Designing a minibinder against a Sphingomonadales general stress protein

The chemical problem at this site was to cover an uneven patch of aromatic and aliphatic side chains while accommodating the polar side chains and backbone groups around it. Burying hydrophobic surface generally helps two proteins associate, but a polar group taken out of water needs a new hydrogen-bonding partner. The target was a general stress protein from Sphingomonadales, possibly a single domain of it, and the binder was a helical miniprotein of 93 residues.

Target sequence: MTDRTELKEKFWKALSGSPFVFLQLDSEPDNAVPMTAQLDKDANSTIWFFTTRDHTLAKGGPATATFAGKDHKMFARFSGTLTEETSSDRLDKQWSTIVEAWFPGGKDDPNLLMLRMDLGQAEIWNSDLGFIDNARMLLGFDVRKEAREEHLETTL

Starting binder: DMGLYFAIYIIVHHLYKNSSDPEFKRIAKRALRVLRELRDNAGDVDKAIKFLEESKRLAKRLLRLAKDDEQYDLARIVIAALRQEIRKAKRRQ

This is the structural model for those sequences.
Amino acid sequence: MTDRTELKEKFWKALSGSPFVFLQLDSEPDNAVPMTAQLDKDANSTIWFFTTRDHTLAKGGPATATFAGKDHKMFARFSGTLTEETSSDRLDKQWSTIVEAWFPGGKDDPNLLMLRMDLGQAEIWNSDLGFIDNARMLLGFDVRKEAREEHLETTL
Amino acid sequence: DMGLYFAIYIIVHHLYKNSSDPEFKRIAKRALRVLRELRDNAGDVDKAIKFLEESKRLAKRLLRLAKDDEQYDLARIVIAALRQEIRKAKRRQ
């Protein structure tokens, strides 16, 4: 429990430092594409992605991401569910000059798509000063109902 | 795939923003402009291939200038993604 909490914190720190993942729909397991995660330090079970409505990920659904931290000490494979994020507050929080530069219509650009990934379980490897730590854990809460609760008894 | 072009754009912007090397930043800034041209011309396959090839050439220059593991890794990812997009575009001719 404590070990999983520390490893989870290291995962989020590594991801925030270099938020580049390969992301795939589970329905298309041979088509992983590079994506940049948009994060919120107060969101412990959700990450976001800006893309376009014609993107291969746009149809959403169960998805898997793979991650390698920039110092090559942290690696992870984690699952979740991709859906369209429709909250204007969330769009405002994640909006940046990089996104604005691509979308001439701004936040109302018809091609703009913000996806949310509600996280499920992960397998994480961390190499740190003299040992390798590896664990499976639940990053998410209500979407995947997995890991520590094999049935529908999720209590997170 | 317009979403993949944007994904590449975000990565190149990260490279631009996080480098302190003026030459690296100039080349990354050029790549950002070329990727916007790709966005604006994606419906014309011949122009799209031209801009994809130019983006790849610039990404290869970024790789040669890379000074840390992140720059090296991301430049290689961008090059690989652009190669795949070029192959797809050429199949459409």

All structures and outcomes here were computed rather than measured, so real binding could differ.

In the starting model, binder helix 1 lay across the target's strands and against the helix carrying its Ile98 and Trp102. Binder helix 2 also reached that tryptophan, while helix 4 met target Phe20, Phe22 and His72. Each design was made from the best one so far, called the working design, and compared with it.

1. The first design carried D1L/L35I/I77A. Binder Asp1 had rested on target His55, near the like charge of Asp54. Binder Leu35 had grazed target Trp102, and binder Ile77 had covered target Phe22 and Pro34. The combination was predicted to destabilize the complex greatly and was dropped. Ile35 packed against the tryptophan, but Leu1 hardly touched the target and Ala77 no longer reached the proline. The lost packing plausibly outweighed the gain.

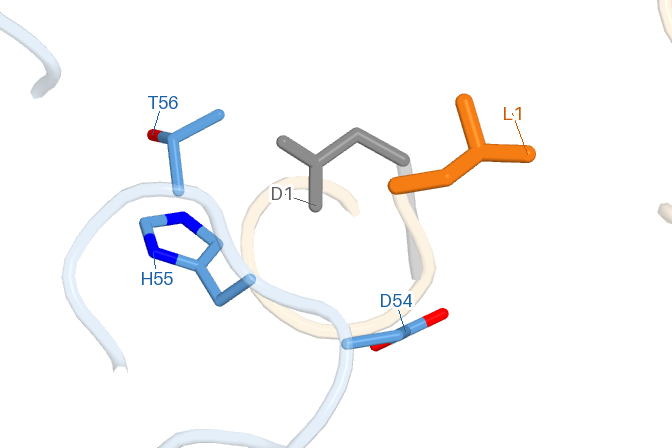
D1L beside target Asp54, His55 and Thr56, with the old side chain in gray, the new one in orange and target residues in blue. Throughout, dashed lines are the polar contacts of just the one model drawn; the text goes by what most predictions agree on, which may be fewer bonds.

2. In R39Y/D69H, the outgoing Arg39 of helix 2 had lain against target Trp102 and hydrogen-bonded to the backbone of Ala101 and Trp102. Binder Asp69, on helix 4, had touched target His72. This design was predicted to bind far more weakly, and the working design stood. Both new rings kept the packing, but Tyr39 made neither backbone bond, and binder Met2 came away from target Thr52. Binder Arg36 picked up the target's Ala101 backbone and Trp102 side chain, apparently without making up the loss.

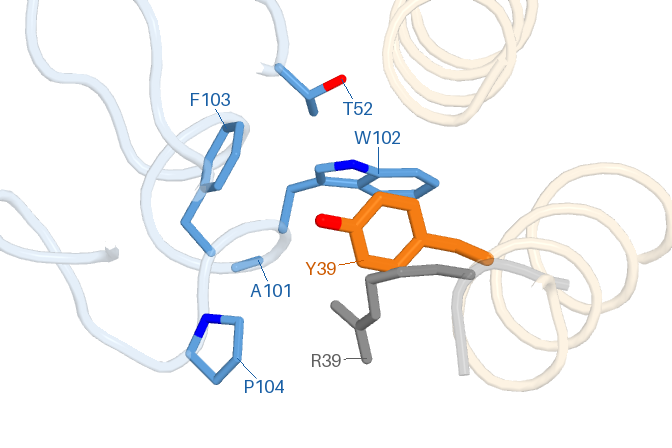
R39Y with target Ala101, Trp102 and Phe103.

3. Next came A7Y/H13T/L74I. On helix 1, Ala7 had brushed target Pro34 and Met35, and His13 had met target Ile98. Leu74 of helix 4 had sat on target Phe20. The set was predicted to be strongly deleterious and was discarded. No reliable binding arrangement emerged, so there were no new contacts to interpret. Tyrosine may have been too large for the alanine's space, though either other replacement could have contributed.

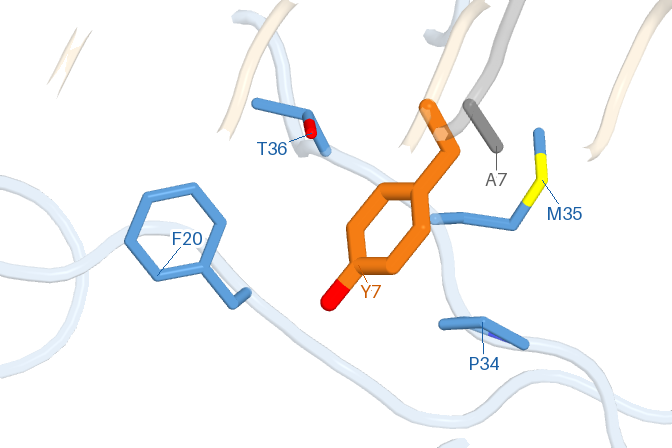
A7Y near target Phe20, Pro34, Met35 and Thr36.

4. D1S/L4M changed the binder's N-terminal end, where Asp1 had touched target His55 close to Asp54, and binder Leu4 had rested on target Pro34. The pair was predicted to boost binding, and both replacements entered the working design. Ser1 made only glancing contact, Met4 reached target Val33 as well as Pro34, and binder Gly3 gained a backbone hydrogen bond to target Asp54. Relief of charge repulsion and methionine's longer reach could each have helped.

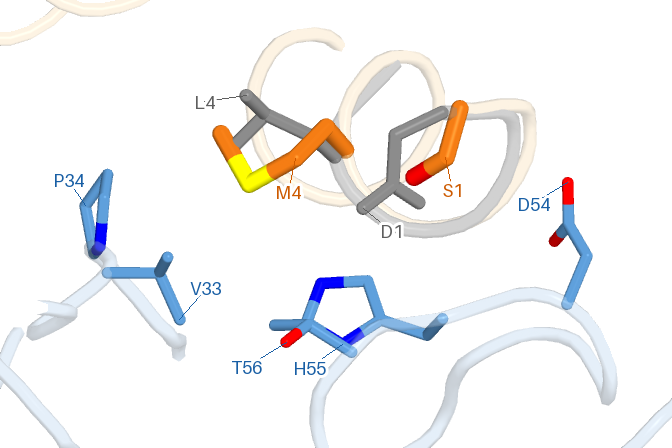
L4M and D1S with target Val33, Pro34, Asp54 and His55.

5. F6W/D69W/E70W introduced three tryptophans. Binder Phe6 had nestled among target Phe50, Val99, Trp102 and Phe103. On helix 4, Asp69 had touched target His72, while Glu70 had hydrogen-bonded to target Ser18 and lain against Lys70. The replacements were predicted to diminish binding and were not kept. Trp6 added contact with target Ile98 and a bond to the Phe50 backbone. The other tryptophans preserved the packing, but the Ser18 bond disappeared. That loss, or the added bulk, may have outweighed the new contacts.

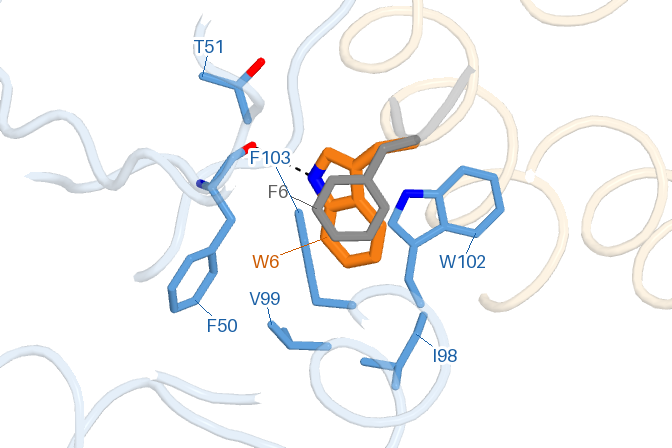
F6W among target Phe50, Ile98, Val99, Trp102 and Phe103.

6. Before Y9W/H14M/E70S, binder Tyr9 had contacted target Ile98 and Trp102, His14 had contacted target Phe20, and Glu70 had engaged target Ser18 and Lys70. The predicted effect was neutral, leaving the working design unchanged. Trp9 bonded to the backbone of target Ile98 and lay against Ala101 and Trp102. Binder Met14 retained the phenylalanine contact, while Ser70 lost the hydrogen bond and barely reached the lysine. The bond to target Ser18 therefore seemed dispensable, or at least possible to offset.

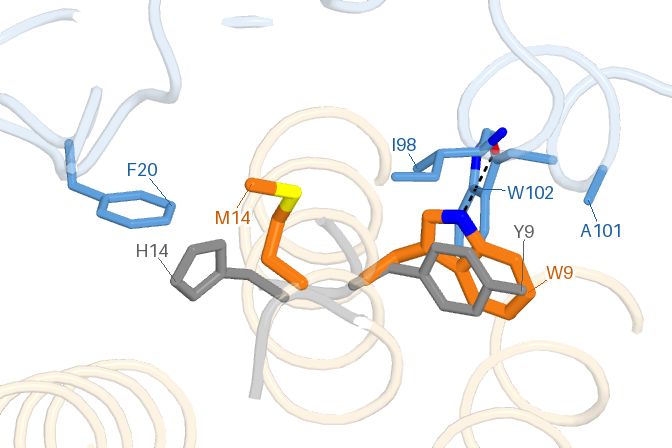
Y9W and H14M with target Phe20, Ile98, Ala101 and Trp102.

7. F6I/L74A altered binder Phe6, seated in the pocket around target Phe50 and Trp102, and binder Leu74, which had covered target Phe20. Much weaker binding was predicted, and neither replacement was retained. The binder could not be placed with confidence. Shrinking hydrophobic side chains on two helices probably removed too much packing, although their separate effects were unknown.

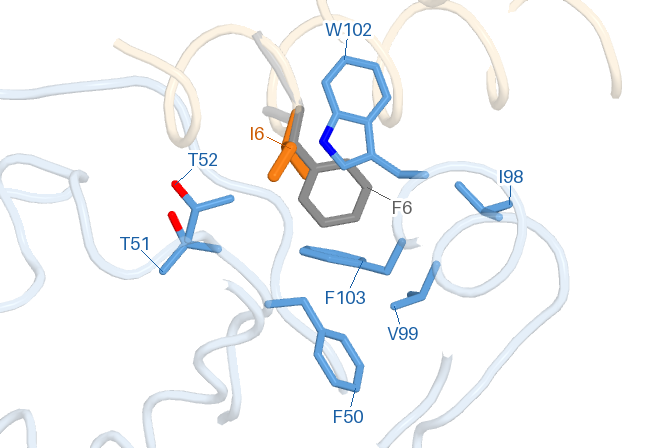
F6I, laid onto the earlier design's pose, among target Phe50, Val99, Trp102 and Phe103.

8. G3Y/M4A replaced two neighbours in helix 1. The backbone of Gly3 had bonded to target Thr52 and Asp54, and binder Met4 had spanned target Val33 and Pro34. This pair was predicted to destabilize the complex severely and was set aside. The binding geometry became uncertain. Glycine lets a backbone approach its partner closely, so a tyrosine could have forced the chains apart, while alanine offered less packing surface than methionine.

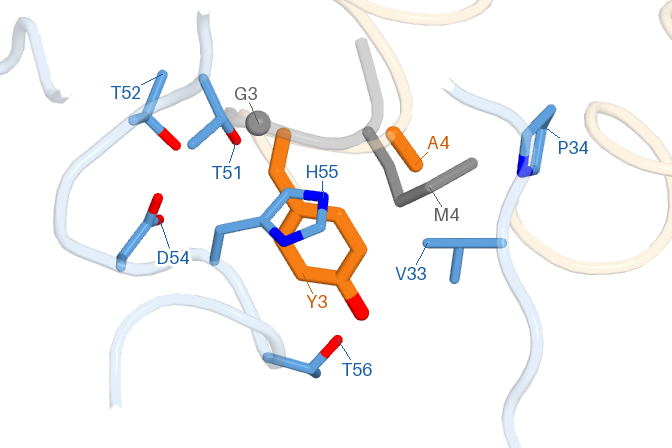
G3Y and M4A near target Val33, Pro34, Thr52 and Asp54.

9. L35V/D73E changed binder Leu35, which had only skimmed target Trp102, and Asp73 of helix 4, which had hydrogen-bonded to target His72. The design was predicted to be highly deleterious, so the working design remained. With no dependable model of the complex, contacts could not explain the result. One possibility was that glutamate's extra methylene misplaced the carboxylate despite preserving its charge.

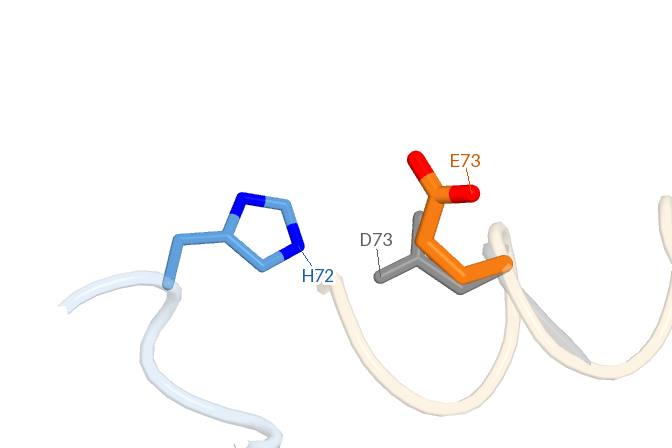
D73E, overlaid on the earlier design's pose, beside target His72.

10. In M2F/D73N/L74F, binder Met2 had packed against target Thr52 and Trp102, with a backbone bond to Asp54. Binder Asp73 and Leu74 had engaged target His72 and Phe20, respectively. Together the replacements were predicted to diminish binding sharply, and none was carried forward. The prediction settled on no clear placement. The rigid rings may have fitted poorly, or the neutral amide may have been a poorer partner for the histidine.

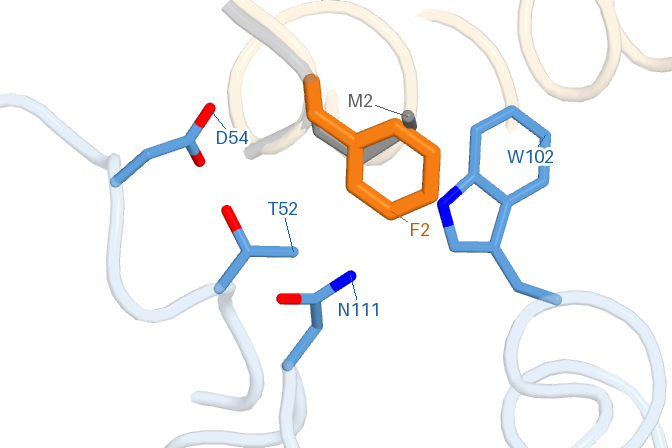
M2F with target Thr52, Asp54, Trp102 and Asn111.

11. A7S was a single replacement in helix 1, where the alanine had lightly touched target Pro34 and Met35. It was predicted to stabilize the complex and joined the working design. Ser7 formed a hydrogen bond to the backbone of target Pro34. Here the gain belonged to one residue, most likely because its hydroxyl satisfied a carbonyl oxygen while adding very little bulk.

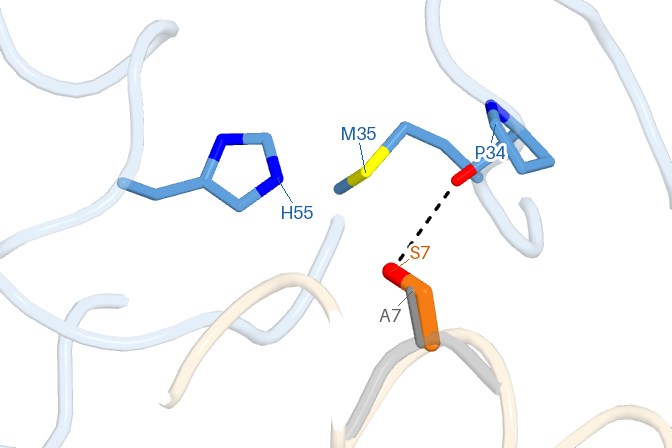
A7S beside target Pro34, Met35 and His55.

12. M2T/G3S/Y5L fell at the start of helix 1. Met2 had contacted target Thr52, Asp54 and Trp102, the binder's Gly3 backbone had bonded to the first two of these, and binder Tyr5 had leaned on the tryptophan. The design was predicted to bind much more weakly and was rejected. Leu5 kept its contact, but Thr2 scarcely reached the target. Ser3 pressed against target Thr52 and His55 without the backbone bonds, suggesting that the helix end no longer seated properly.

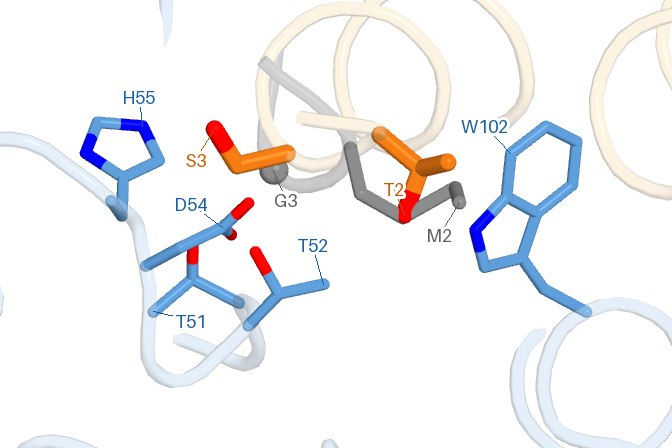
G3S and M2T with target Thr52, Asp54, His55 and Trp102.

13. Y9F/I10L/I49V involved binder Tyr9, which had lain against target Ile98 and Trp102, and binder Ile10, which had touched target Thr36. Ile49 of helix 3 had no consistent target contact. Predicted to be beneficial, all three passed into the working design. Phe9 added target Ala101 to its contacts and Leu10 added target Ile98, while Val49 still made no steady contact. Binder Gly3 lost its bond to target Asp54. Fuller hydrophobic coverage of the target helix was a likely reason for the gain, though no replacement was tested alone.

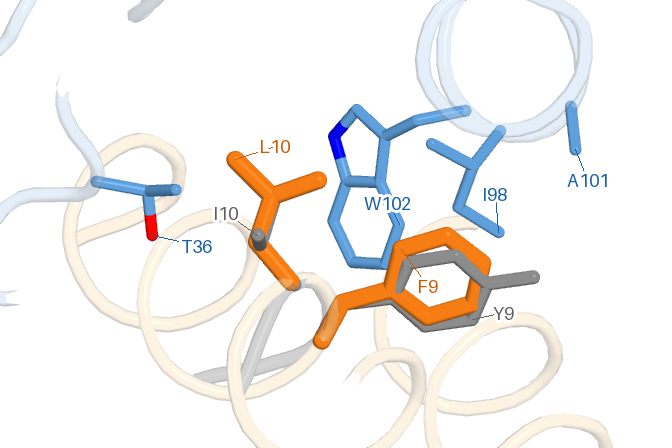
Y9F and I10L with target Thr36, Ile98, Ala101 and Trp102.

14. M4F/F6L/F9Y ran along helix 1. Met4 had covered target Val33 and Pro34, Phe6 had filled its pocket (by now including target Thr51), and Phe9 had met target Ile98, Ala101 and Trp102. Predicted binding was about the same, and the set was not adopted. Phe4 kept methionine's partners, Leu6 lost target Val99, and Tyr9 lost target Ala101. Elsewhere, binder Met2 and Ile77 slipped off target Trp102 and Pro34, respectively, while binder Ser1 gained target Asp54. The contacts did not readily explain why these losses cost so little.

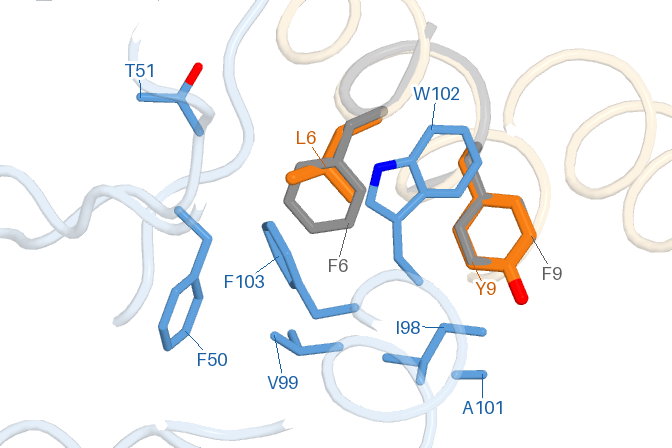
F6L and F9Y with target Phe50, Val99, Ala101 and Trp102.

15. F6L/F9Y replaced the same two phenylalanines, one in the pocket and one against the target helix, with binder Met4 left in place. This was also predicted to be neutral, and the working design stayed. Leu6 again missed target Val99, Tyr9 missed target Ala101, and Met2 left target Trp102. Leucine seemed an adequate pocket filler in this setting, and comparison with the preceding design implied that M4F mattered little.

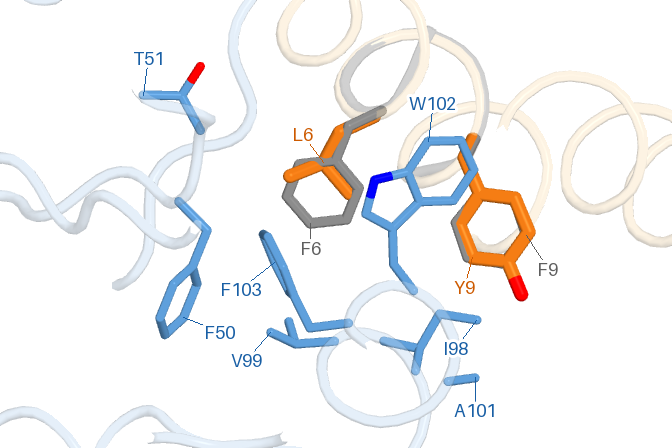
F6L and F9Y among target Phe50, Thr51, Ile98, Trp102 and Phe103.

16. Y5L/L35A concerned two binder residues beside target Trp102, which Tyr5 had packed against and Leu35 had only grazed. The pair was predicted to leave binding essentially unchanged and was not taken up. Leu5 and Ala35 reproduced those contacts, and binder Met2 gained packing with target Asp54. Neither original side chain appeared essential, which pointed to M2T or G3S as the trouble in design 12.

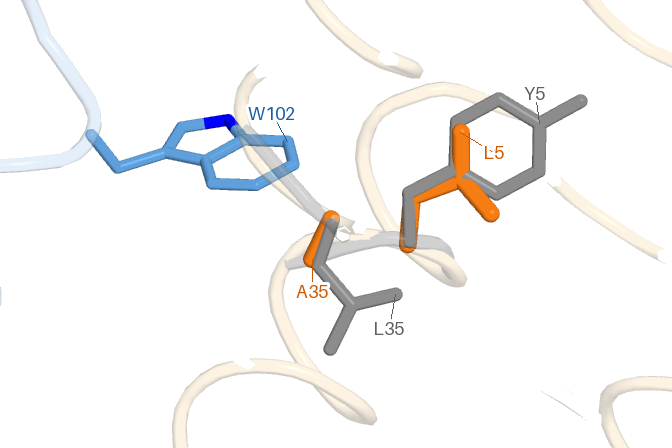
Y5L and L35A around target Trp102.

17. L32M/G43A/A81L changed binder positions in helix 2, a loop and helix 4, none of which had touched the target consistently. The prediction was neutral, so the working design was retained. Met32 reached target Ile98 and Leu81 reached target Pro34, while Ala43 found no partner. Binder Ser7 also packed against the proline, but binder Ile77 left it, and Met2 lost target Trp102. The design may simply have traded old contacts for new ones.

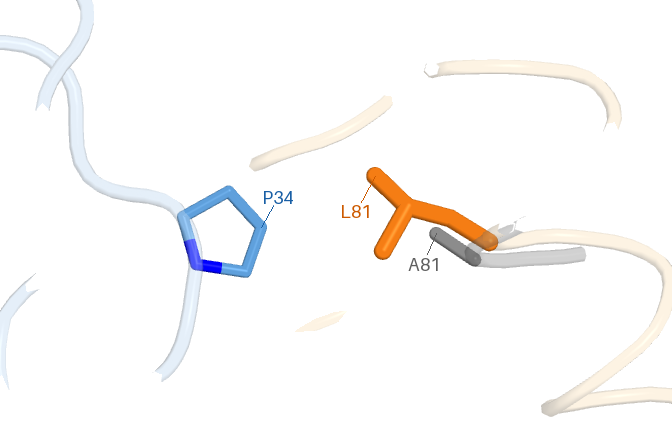
A81L beside target Pro34.

18. Before Y5F/F9I/I77G, binder Tyr5 had touched target Trp102, Phe9 had covered target Ile98, Ala101 and Trp102, and binder Ile77 had bridged target Phe22 and Pro34. The set was predicted to destabilize the complex greatly and was dropped. Phe5 held its contact, but Ile9 kept only the tryptophan and Gly77 barely met target Phe22. Binder Met2 lost its packing with target Trp102, Arg39 lost its bond to that residue's backbone, and Phe6 lost target Thr51, although Ser1 gained target Asp54. Thinner packing and glycine's poor helix propensity were both plausible causes.

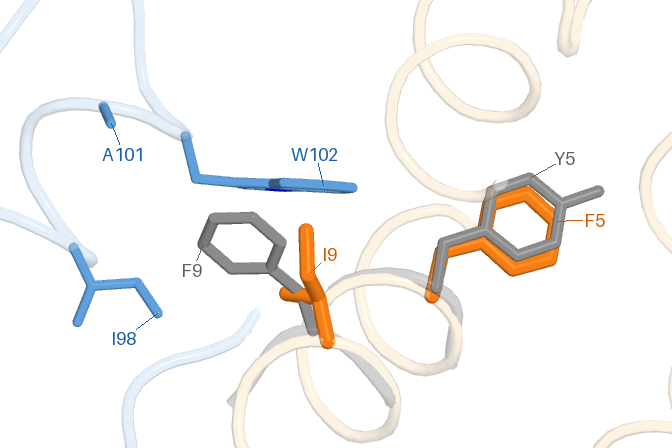
F9I and Y5F with target Ile98, Ala101 and Trp102.

The best design overall was design 13, carrying D1S/L4M/A7S/Y9F/I10L/I49V. It was predicted to bind far more tightly than the starting binder, and its interface was modelled with confidence.

Final binder: SMGMYFSIFLIVHHLYKNSSDPEFKRIAKRALRVLRELRDNAGDVDKAVKFLEESKRLAKRLLRLAKDDEQYDLARIVIAALRQEIRKAKRRQ

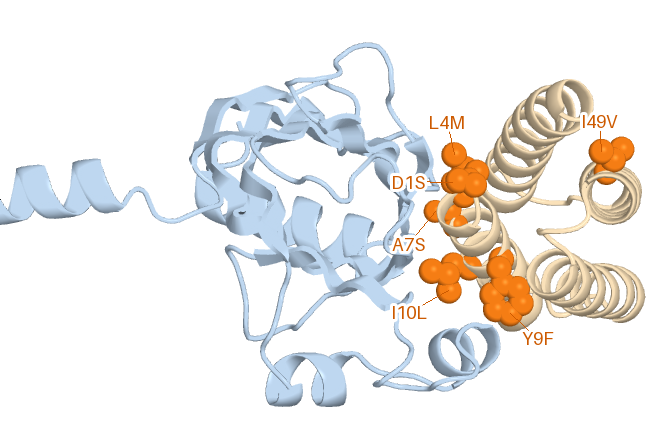
The whole final complex, with the target in pale blue, the binder in pale orange and side chains that differ from the start as orange spheres.

The predictions favored a binder whose first helix sat close against the target. At its start, that meant Met2 against target Thr52 and Trp102, and Gly3 making a backbone bond to target Thr52. Binder Ser1 and Met4 were favored as a pair, removing an acid beside target Asp54 and extending the packing to Val33. Binder Ser7, a small donor to the target's Pro34 backbone, was the only gain isolated to one replacement. Hydrophobic side chains suited the rest of this stretch, with phenylalanine or leucine at position 6 in the aromatic pocket and Phe9 with Leu10 over target Ile98.

Beyond that helix, the predictions favored keeping binder Arg39 for the target backbone at Ala101 and Trp102, binder Asp73 for target His72, and the aliphatic Leu74 and Ile77 for target Phe20, Phe22 and Pro34. Binder positions 5, 14, 35 and 70 tolerated some change. The moves to avoid were adding a side chain at position 3, putting a large ring at 7, using isoleucine at 6 or 9, shortening 77, and replacing 2, 39, 73 or 74, although each of these warnings came from designs with several replacements at once.